The target is an N-acetyltransferase from Alistipes sp.: MAKHNVKNNRDEERYEMEVDGELAVIEYDFPQEGVIVLTHTFVPEHLEGRGLGSELVEAVLGDIRDQGWKMVPQCGFVAHYVQRHPQWEELLYNEVTVE

The starting binder is a 126-residue nanobody: QVQLVESGGGLVQAGGSLRLSCAVSGRTDSVYAVGWFRQAPGKEREFVATITRRKGTALYADSVKGRFTISRDTAKNMVFLQMNSLKIEDTALYYCAVRLRSSLRLFSPNATYDYWGQGTQVTVSS

The site spans strands and loops of the target, mixing acidic residues (Glu12, Glu13, Glu27, Asp29) with nonpolar and aromatic ones (Phe30, Pro31, Val35, Val37, Tyr93). Numbering runs sequentially along each chain, without an antibody scheme, and CDR1 to CDR3 are the nanobody's binding loops.

All structures and effects here come from comparing computed predictions, not from measurements. The starting nanobody has no reliable placement on the target.

## Candidate 1

Swapped into the starting design, K55R+T57A+A58I boosts predicted binding, and all three changes are kept. CDR2 now settles on the target. Its Arg55 forms salt bridges with the target's Glu13, Glu27 and Asp29 and hydrogen-bonds to the backbone of Glu12 and Tyr28. Binder Ala57 rests against target Asp29 and Val37, while Ile58 bonds through its backbone to target Gln74. Arginine's broad, charged tip plausibly suits this acidic cluster, though no single change can take the credit.

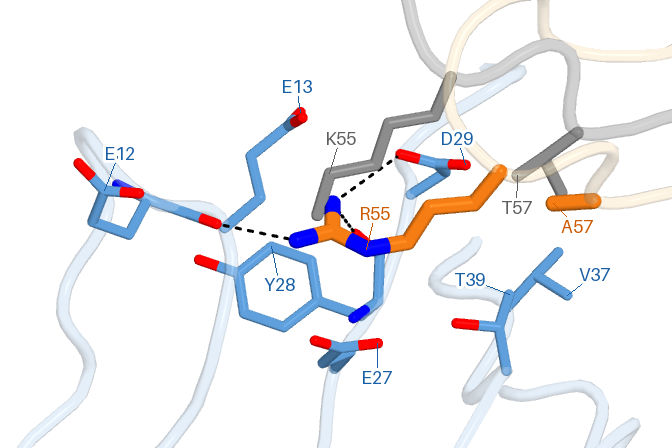
K55R and T57A near target Glu13, Glu27, Asp29 and Val37, with old side chains gray, new ones orange and target residues blue. Throughout, dashed lines are the polar contacts of just the one model drawn; the discussion ignores those that don't recur across predictions.

## Candidate 2

The R55L+A57N+L106N variant's predicted affinity is far lower than that of the best design so far. It has no dependable pose. Leucine cannot replace Arg55's salt bridges, and asparagine may fit poorly where binder Ala57 meets target Val37 and binder Leu106 meets target Arg10.

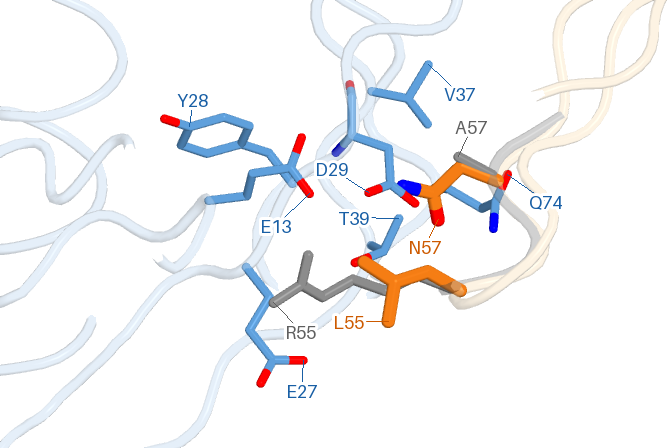
R55L and A57N, superimposed on the earlier pose, near target Glu13, Asp29 and Val37.

## Candidate 3

Computed for Y32T+T52R+R54Q: much weaker binding. All three original residues engage the target's acids: Tyr32 hydrogen-bonds to Glu13, Thr52 does so to Asp29, and Arg54 pairs with Glu12 and Glu13. Disturbing them together may be why the binder's placement becomes uncertain.

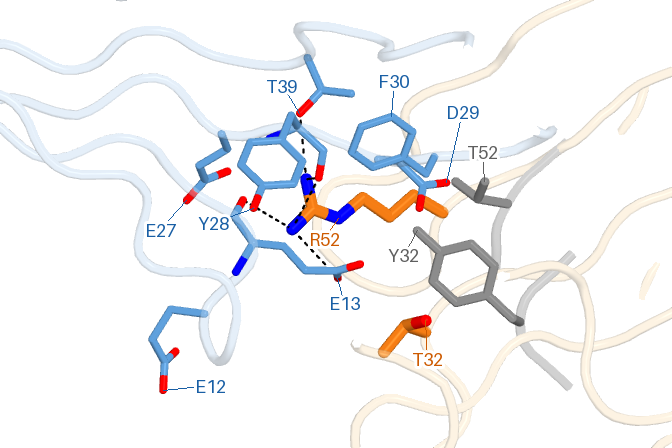
T52R and Y32T beside target Glu13, Asp29 and Phe30.

## Candidate 4

Introduced into the best design so far, Y32T+F107Y sharply impairs modelled binding. No clear pose emerges. Threonine is probably too short to reach target Glu13 and Phe30 as CDR1's Tyr32 does. In CDR3, F107Y also adds a hydroxyl to a ring that lay against target Arg10 and Trp69.

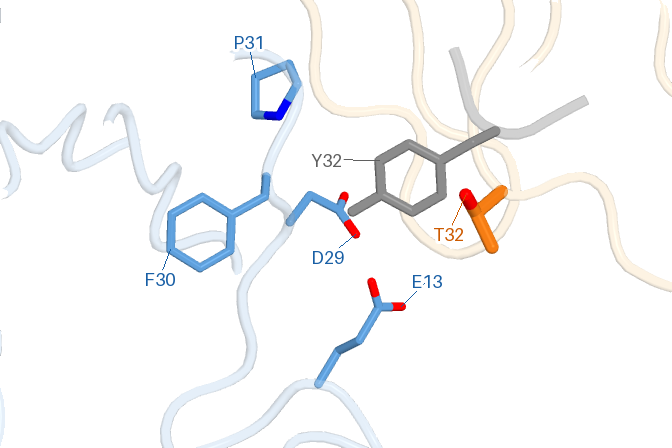
Y32T beside target Glu13 and Phe30.

## Candidate 5

For T52N+L106F, expected affinity is lower. Binder Thr52 both hydrogen-bonds to target Asp29 and sits against Pro31, a dual role that asparagine may fill poorly. Phe106 brings extra bulk where leucine touched target Arg10, but without a trustworthy pose the cause stays open.

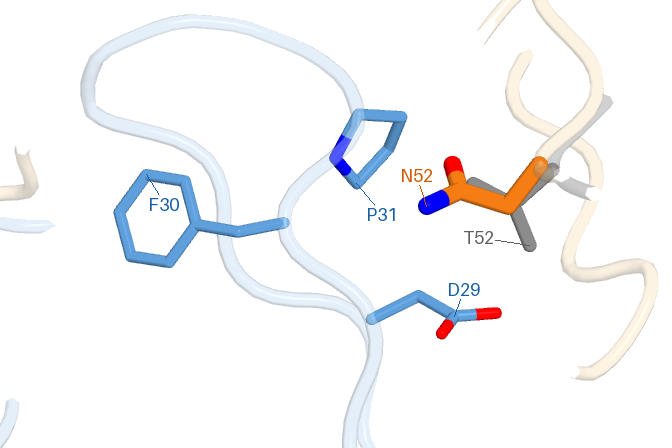
T52N beside target Asp29, Phe30 and Pro31.

## Candidate 6

The prediction for T52R+L106H+Y113E is much weaker binding. The binder no longer docks convincingly. Arginine may be too large for Thr52's spot, histidine alters the contact with target Arg10, and losing binder Tyr113 removes a hydrogen bond to the backbone of target Pro31.

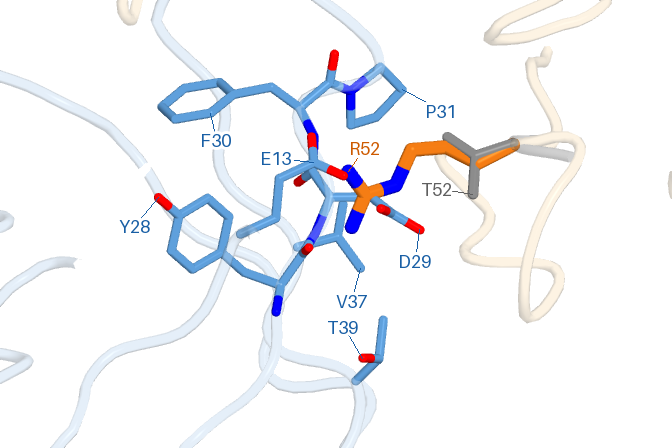
T52R, superimposed on the earlier pose, near target Asp29 and Pro31.

## Candidate 7

Adding L59F+Y113N greatly weakens predicted binding. Binder Leu59 nestles among target Pro31, Gln32, Val35 and Tyr93, where a rigid ring may not fit. Asn113 probably lacks tyrosine's reach to the target backbone, so either change could explain the unresolved pose.

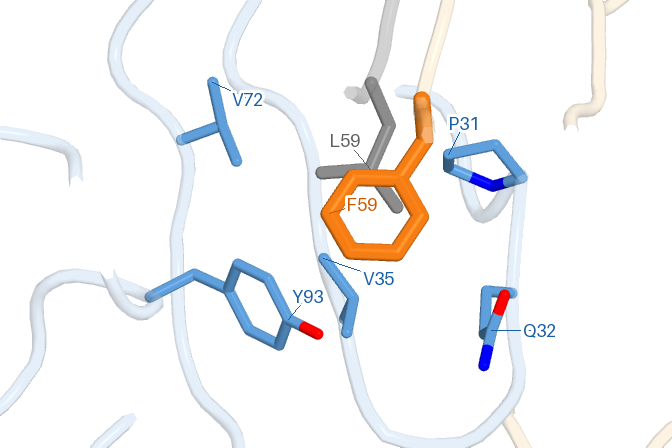
L59F among target Pro31, Gln32, Val35 and Tyr93.

## Candidate 8

The T52N+L106R variant's modelled affinity is far lower. It differs from candidate 5 only at position 106 and suffers the larger drop. Repulsion between binder Arg106 and target Arg10 is a reasonable guess, though there is no reliable structure to check.

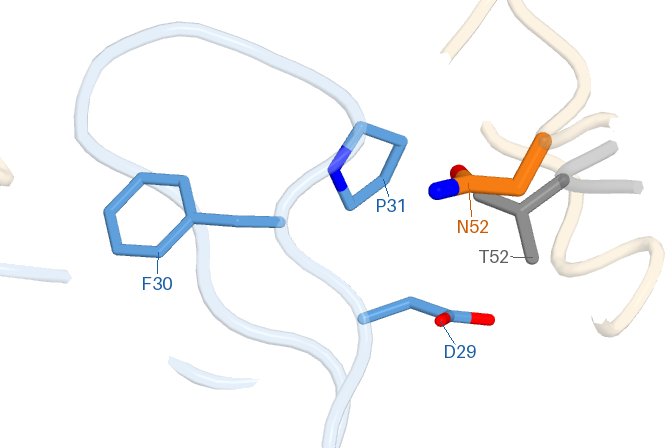
T52N near target Asp29 and Pro31.

## Candidate 9

Computed for R54K+N110V: tighter binding, so both changes carry forward. The contacts do not explain the gain. Binder Lys54 only grazes target Glu12 and Glu13, with which arginine formed salt bridges, and position 110 makes no lasting contact either way. Binder Tyr32 also lets go of target Glu13, as does binder Phe47 of target Gln32.

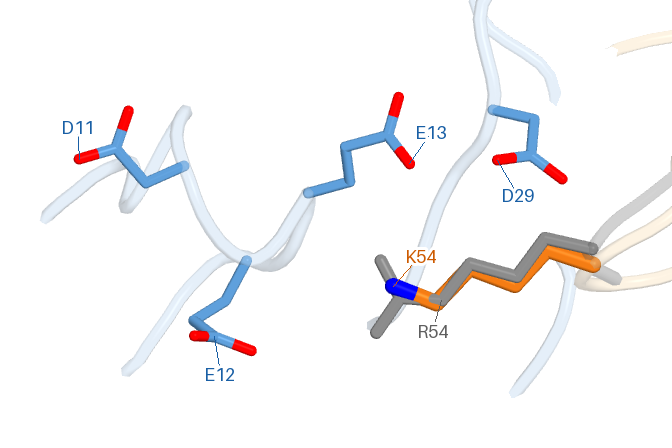
R54K near target Glu12, Glu13 and Asp29.

## Candidate 10

Swapped into the new best design, L59A+R105F+L106P severely impairs predicted binding. The pose becomes uncertain. Alanine gives up most of Leu59's packing surface, Phe105 cannot keep arginine's salt bridge to target Glu33, and proline may reshape CDR3.

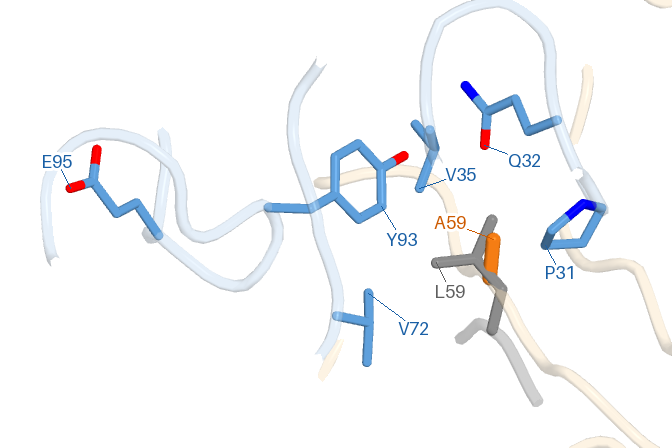
L59A among target Pro31, Val35 and Tyr93.

## Candidate 11

With R55Y+A57H+R105H, expected affinity is far lower. The binder loses two arginines that paired with target acids, at Glu13, Glu27 and Asp29 on one side and Glu33 on the other. Histidine may also crowd Ala57's place against target Val37. No convincing placement remains.

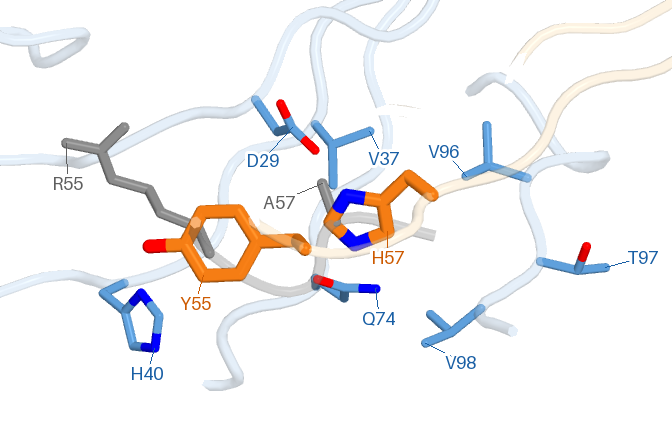
R55Y and A57H near target Asp29, Val37, His40 and Gln74.

## Candidate 12

The calculation for L59A+R105F gives much weaker binding. This is candidate 10 without the proline, and it too lacks a settled pose. The trouble seems to lie in the reduced packing at binder position 59, the lost charge at 105, or both.

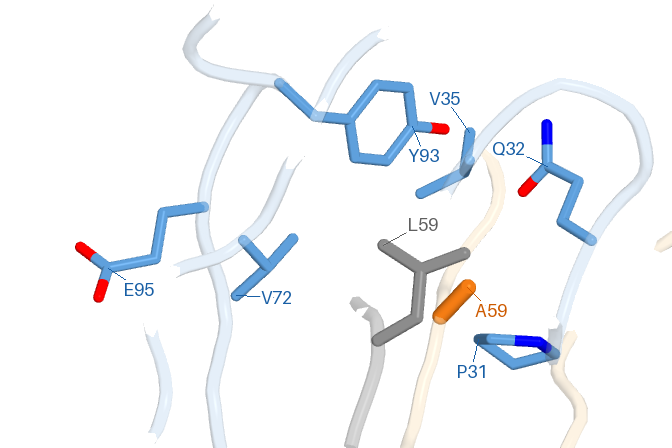
L59A beside target Gln32, Val35 and Tyr93.

## Candidate 13

Placed in the best design so far, G56T+R105F strengthens predicted binding, and both changes stay. Binder Thr56 keeps glycine's backbone hydrogen bond to target Gln74. Phe105 lies against target Phe30 and Glu33 without the old salt bridge, and binder Arg55 loses its link to target Glu27.

Aromatic packing may compensate, though Thr56 could also be responsible. Either way, L59A now looks the likelier culprit in candidate 12.

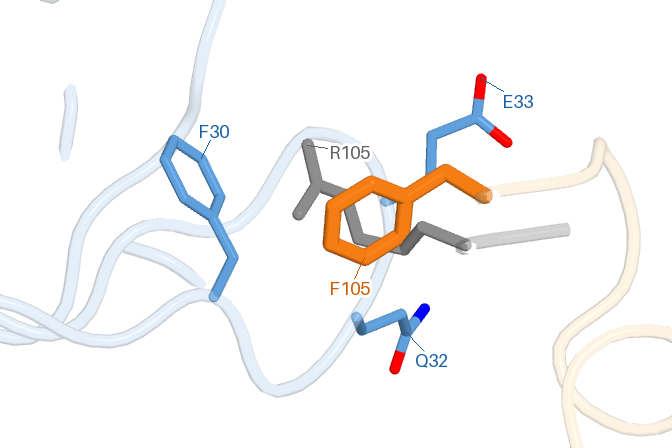
R105F beside target Phe30, Gln32 and Glu33.

## Candidate 14

The I58A+F105K variant's computed affinity is far lower. Lysine removes the ring that met target Phe30, and the placement becomes unreliable. Binder Ile58 bonds to target Gln74 through its backbone, which alanine could also do, so any cost there may be indirect, perhaps through CDR2's shape.

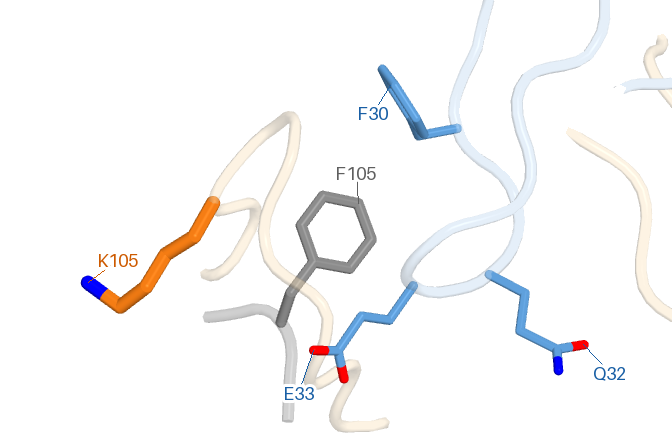
F105K, superimposed on the earlier pose, near target Phe30 and Glu33.

## Candidate 15

Predicted for L59A+L106P+T112P: much weaker binding. Binder Leu106 only brushes target Glu33 and Thr112 has no steady partner, so Leu59's packing is the main contact at stake. Two prolines could also distort CDR3 and help unsettle the pose.

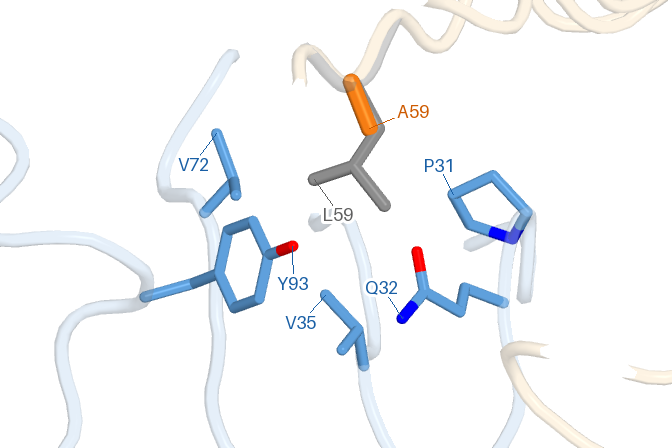
L59A, superimposed on the earlier pose, among target Pro31, Val35 and Tyr93.

## Candidate 16

Introducing R53W+L59A+L106P impairs modelled binding. This time there is a pose to inspect: Ala59 hardly reaches target Val35 and Tyr93, and Trp53 finds no steady partner. Binder Pro106 settles against target Phe30, while binder Phe105 and Pro109 lose their packing. Arg55 regains its salt bridge to target Glu27 and binder Tyr60 adds a backbone bond to target Tyr93, apparently too little to compensate.

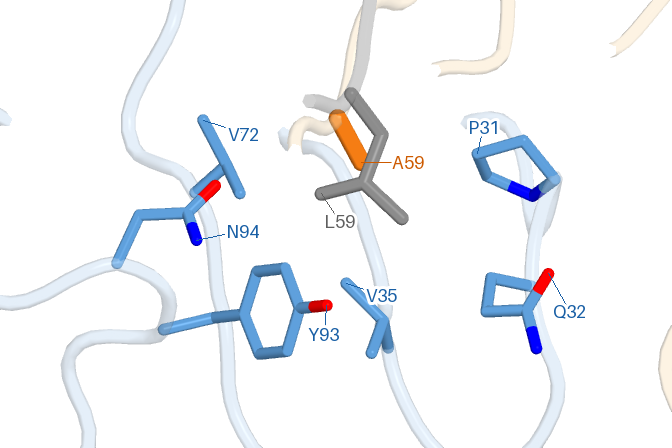
L59A near target Val35 and Tyr93.

## Candidate 17

For R53W+S103K+L106P, predicted affinity is higher, and all three changes are kept. Neither Trp53 nor Lys103 holds a steady contact, and Pro106 only skims target Phe30. The gain may be indirect: binder Tyr32 now presses on target Asp29, and binder Arg101 forms a salt bridge with target Glu13. Unlike candidate 16, this variant retains Leu59 and adds Lys103, and either difference could matter.

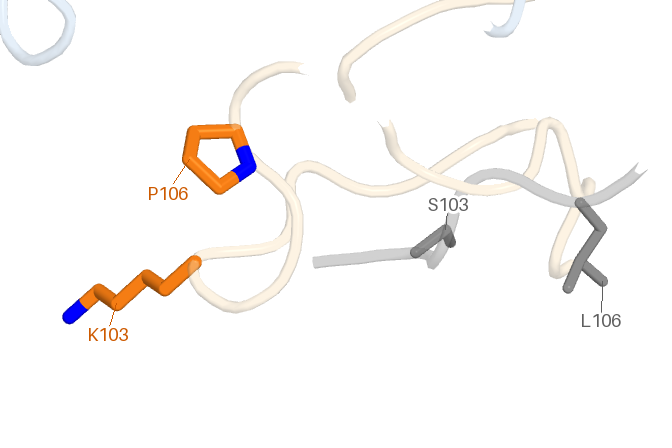
L106P and S103K with the two binders superimposed and no target residue close enough to draw.

## Candidate 18

Computed for R55N+L59T+P109Y: much weaker binding. Asparagine lacks Arg55's charge and reach, and threonine is smaller and more polar than Leu59. Tyrosine adds bulk where binder Pro109 just grazed target Glu33. Weakening two CDR2 anchors together probably explains the absence of a clear pose.

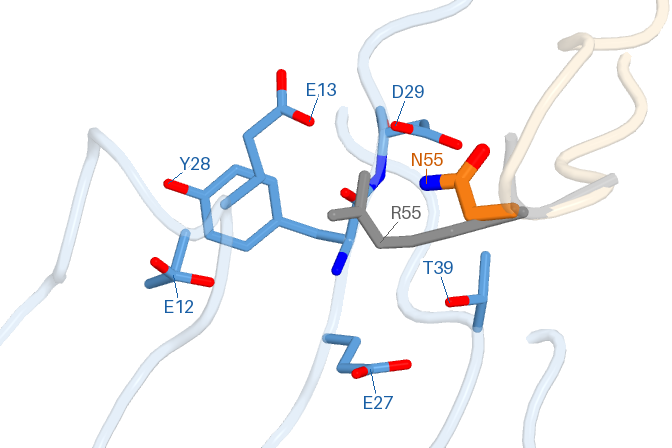
R55N, superimposed on the earlier pose, near target Glu13, Glu27 and Asp29.

## The resulting design

Candidate 17 is the best overall: QVQLVESGGGLVQAGGSLRLSCAVSGRTDSVYAVGWFRQAPGKEREFVATITWKRTAILYADSVKGRFTISRDTAKNMVFLQMNSLKIEDTALYYCAVRLRSKLFPFSPVATYDYWGQGTQVTVSS

It carries R53W+R54K+K55R+G56T+T57A+A58I+S103K+R105F+L106P+N110V. Its predicted binding is far better than the starting design's, with moderate confidence in the interface.

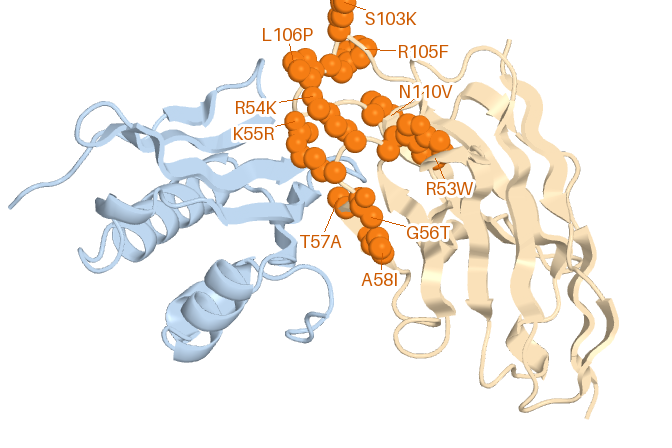
The whole final complex, with the target pale blue, the binder pale orange and side chains that differ from the start as orange spheres.

## What this target wants

The predictions favor an interface built around CDR2. Arginine at binder position 55 engages target Glu13 and Asp29, and leucine at 59 covers the target's Pro31, Gln32, Val35 and Tyr93. Small side chains suit the positions nearby, with Thr52 bonding to target Asp29 and Ala57 resting on target Val37. Binder Thr56 and Ile58 hold target Gln74 through their backbones.

The other loops supply rings and positive charge. Binder Tyr32 lies against target Asp29 and Phe30, and Phe107 against target Arg10 and Trp69. Binder Arg99 bonds to the target backbone at Phe30 and Pro31, while Arg101 pairs with target Glu13. Not every salt bridge appears necessary, since those at binder positions 54 and 105 disappear in improved designs.

The predictions disfavor designs that replace Arg55, Leu59, Thr52 or Tyr32, or put asparagine or histidine at 57. Because those changes always come with others, they are patterns to avoid rather than proven individual effects.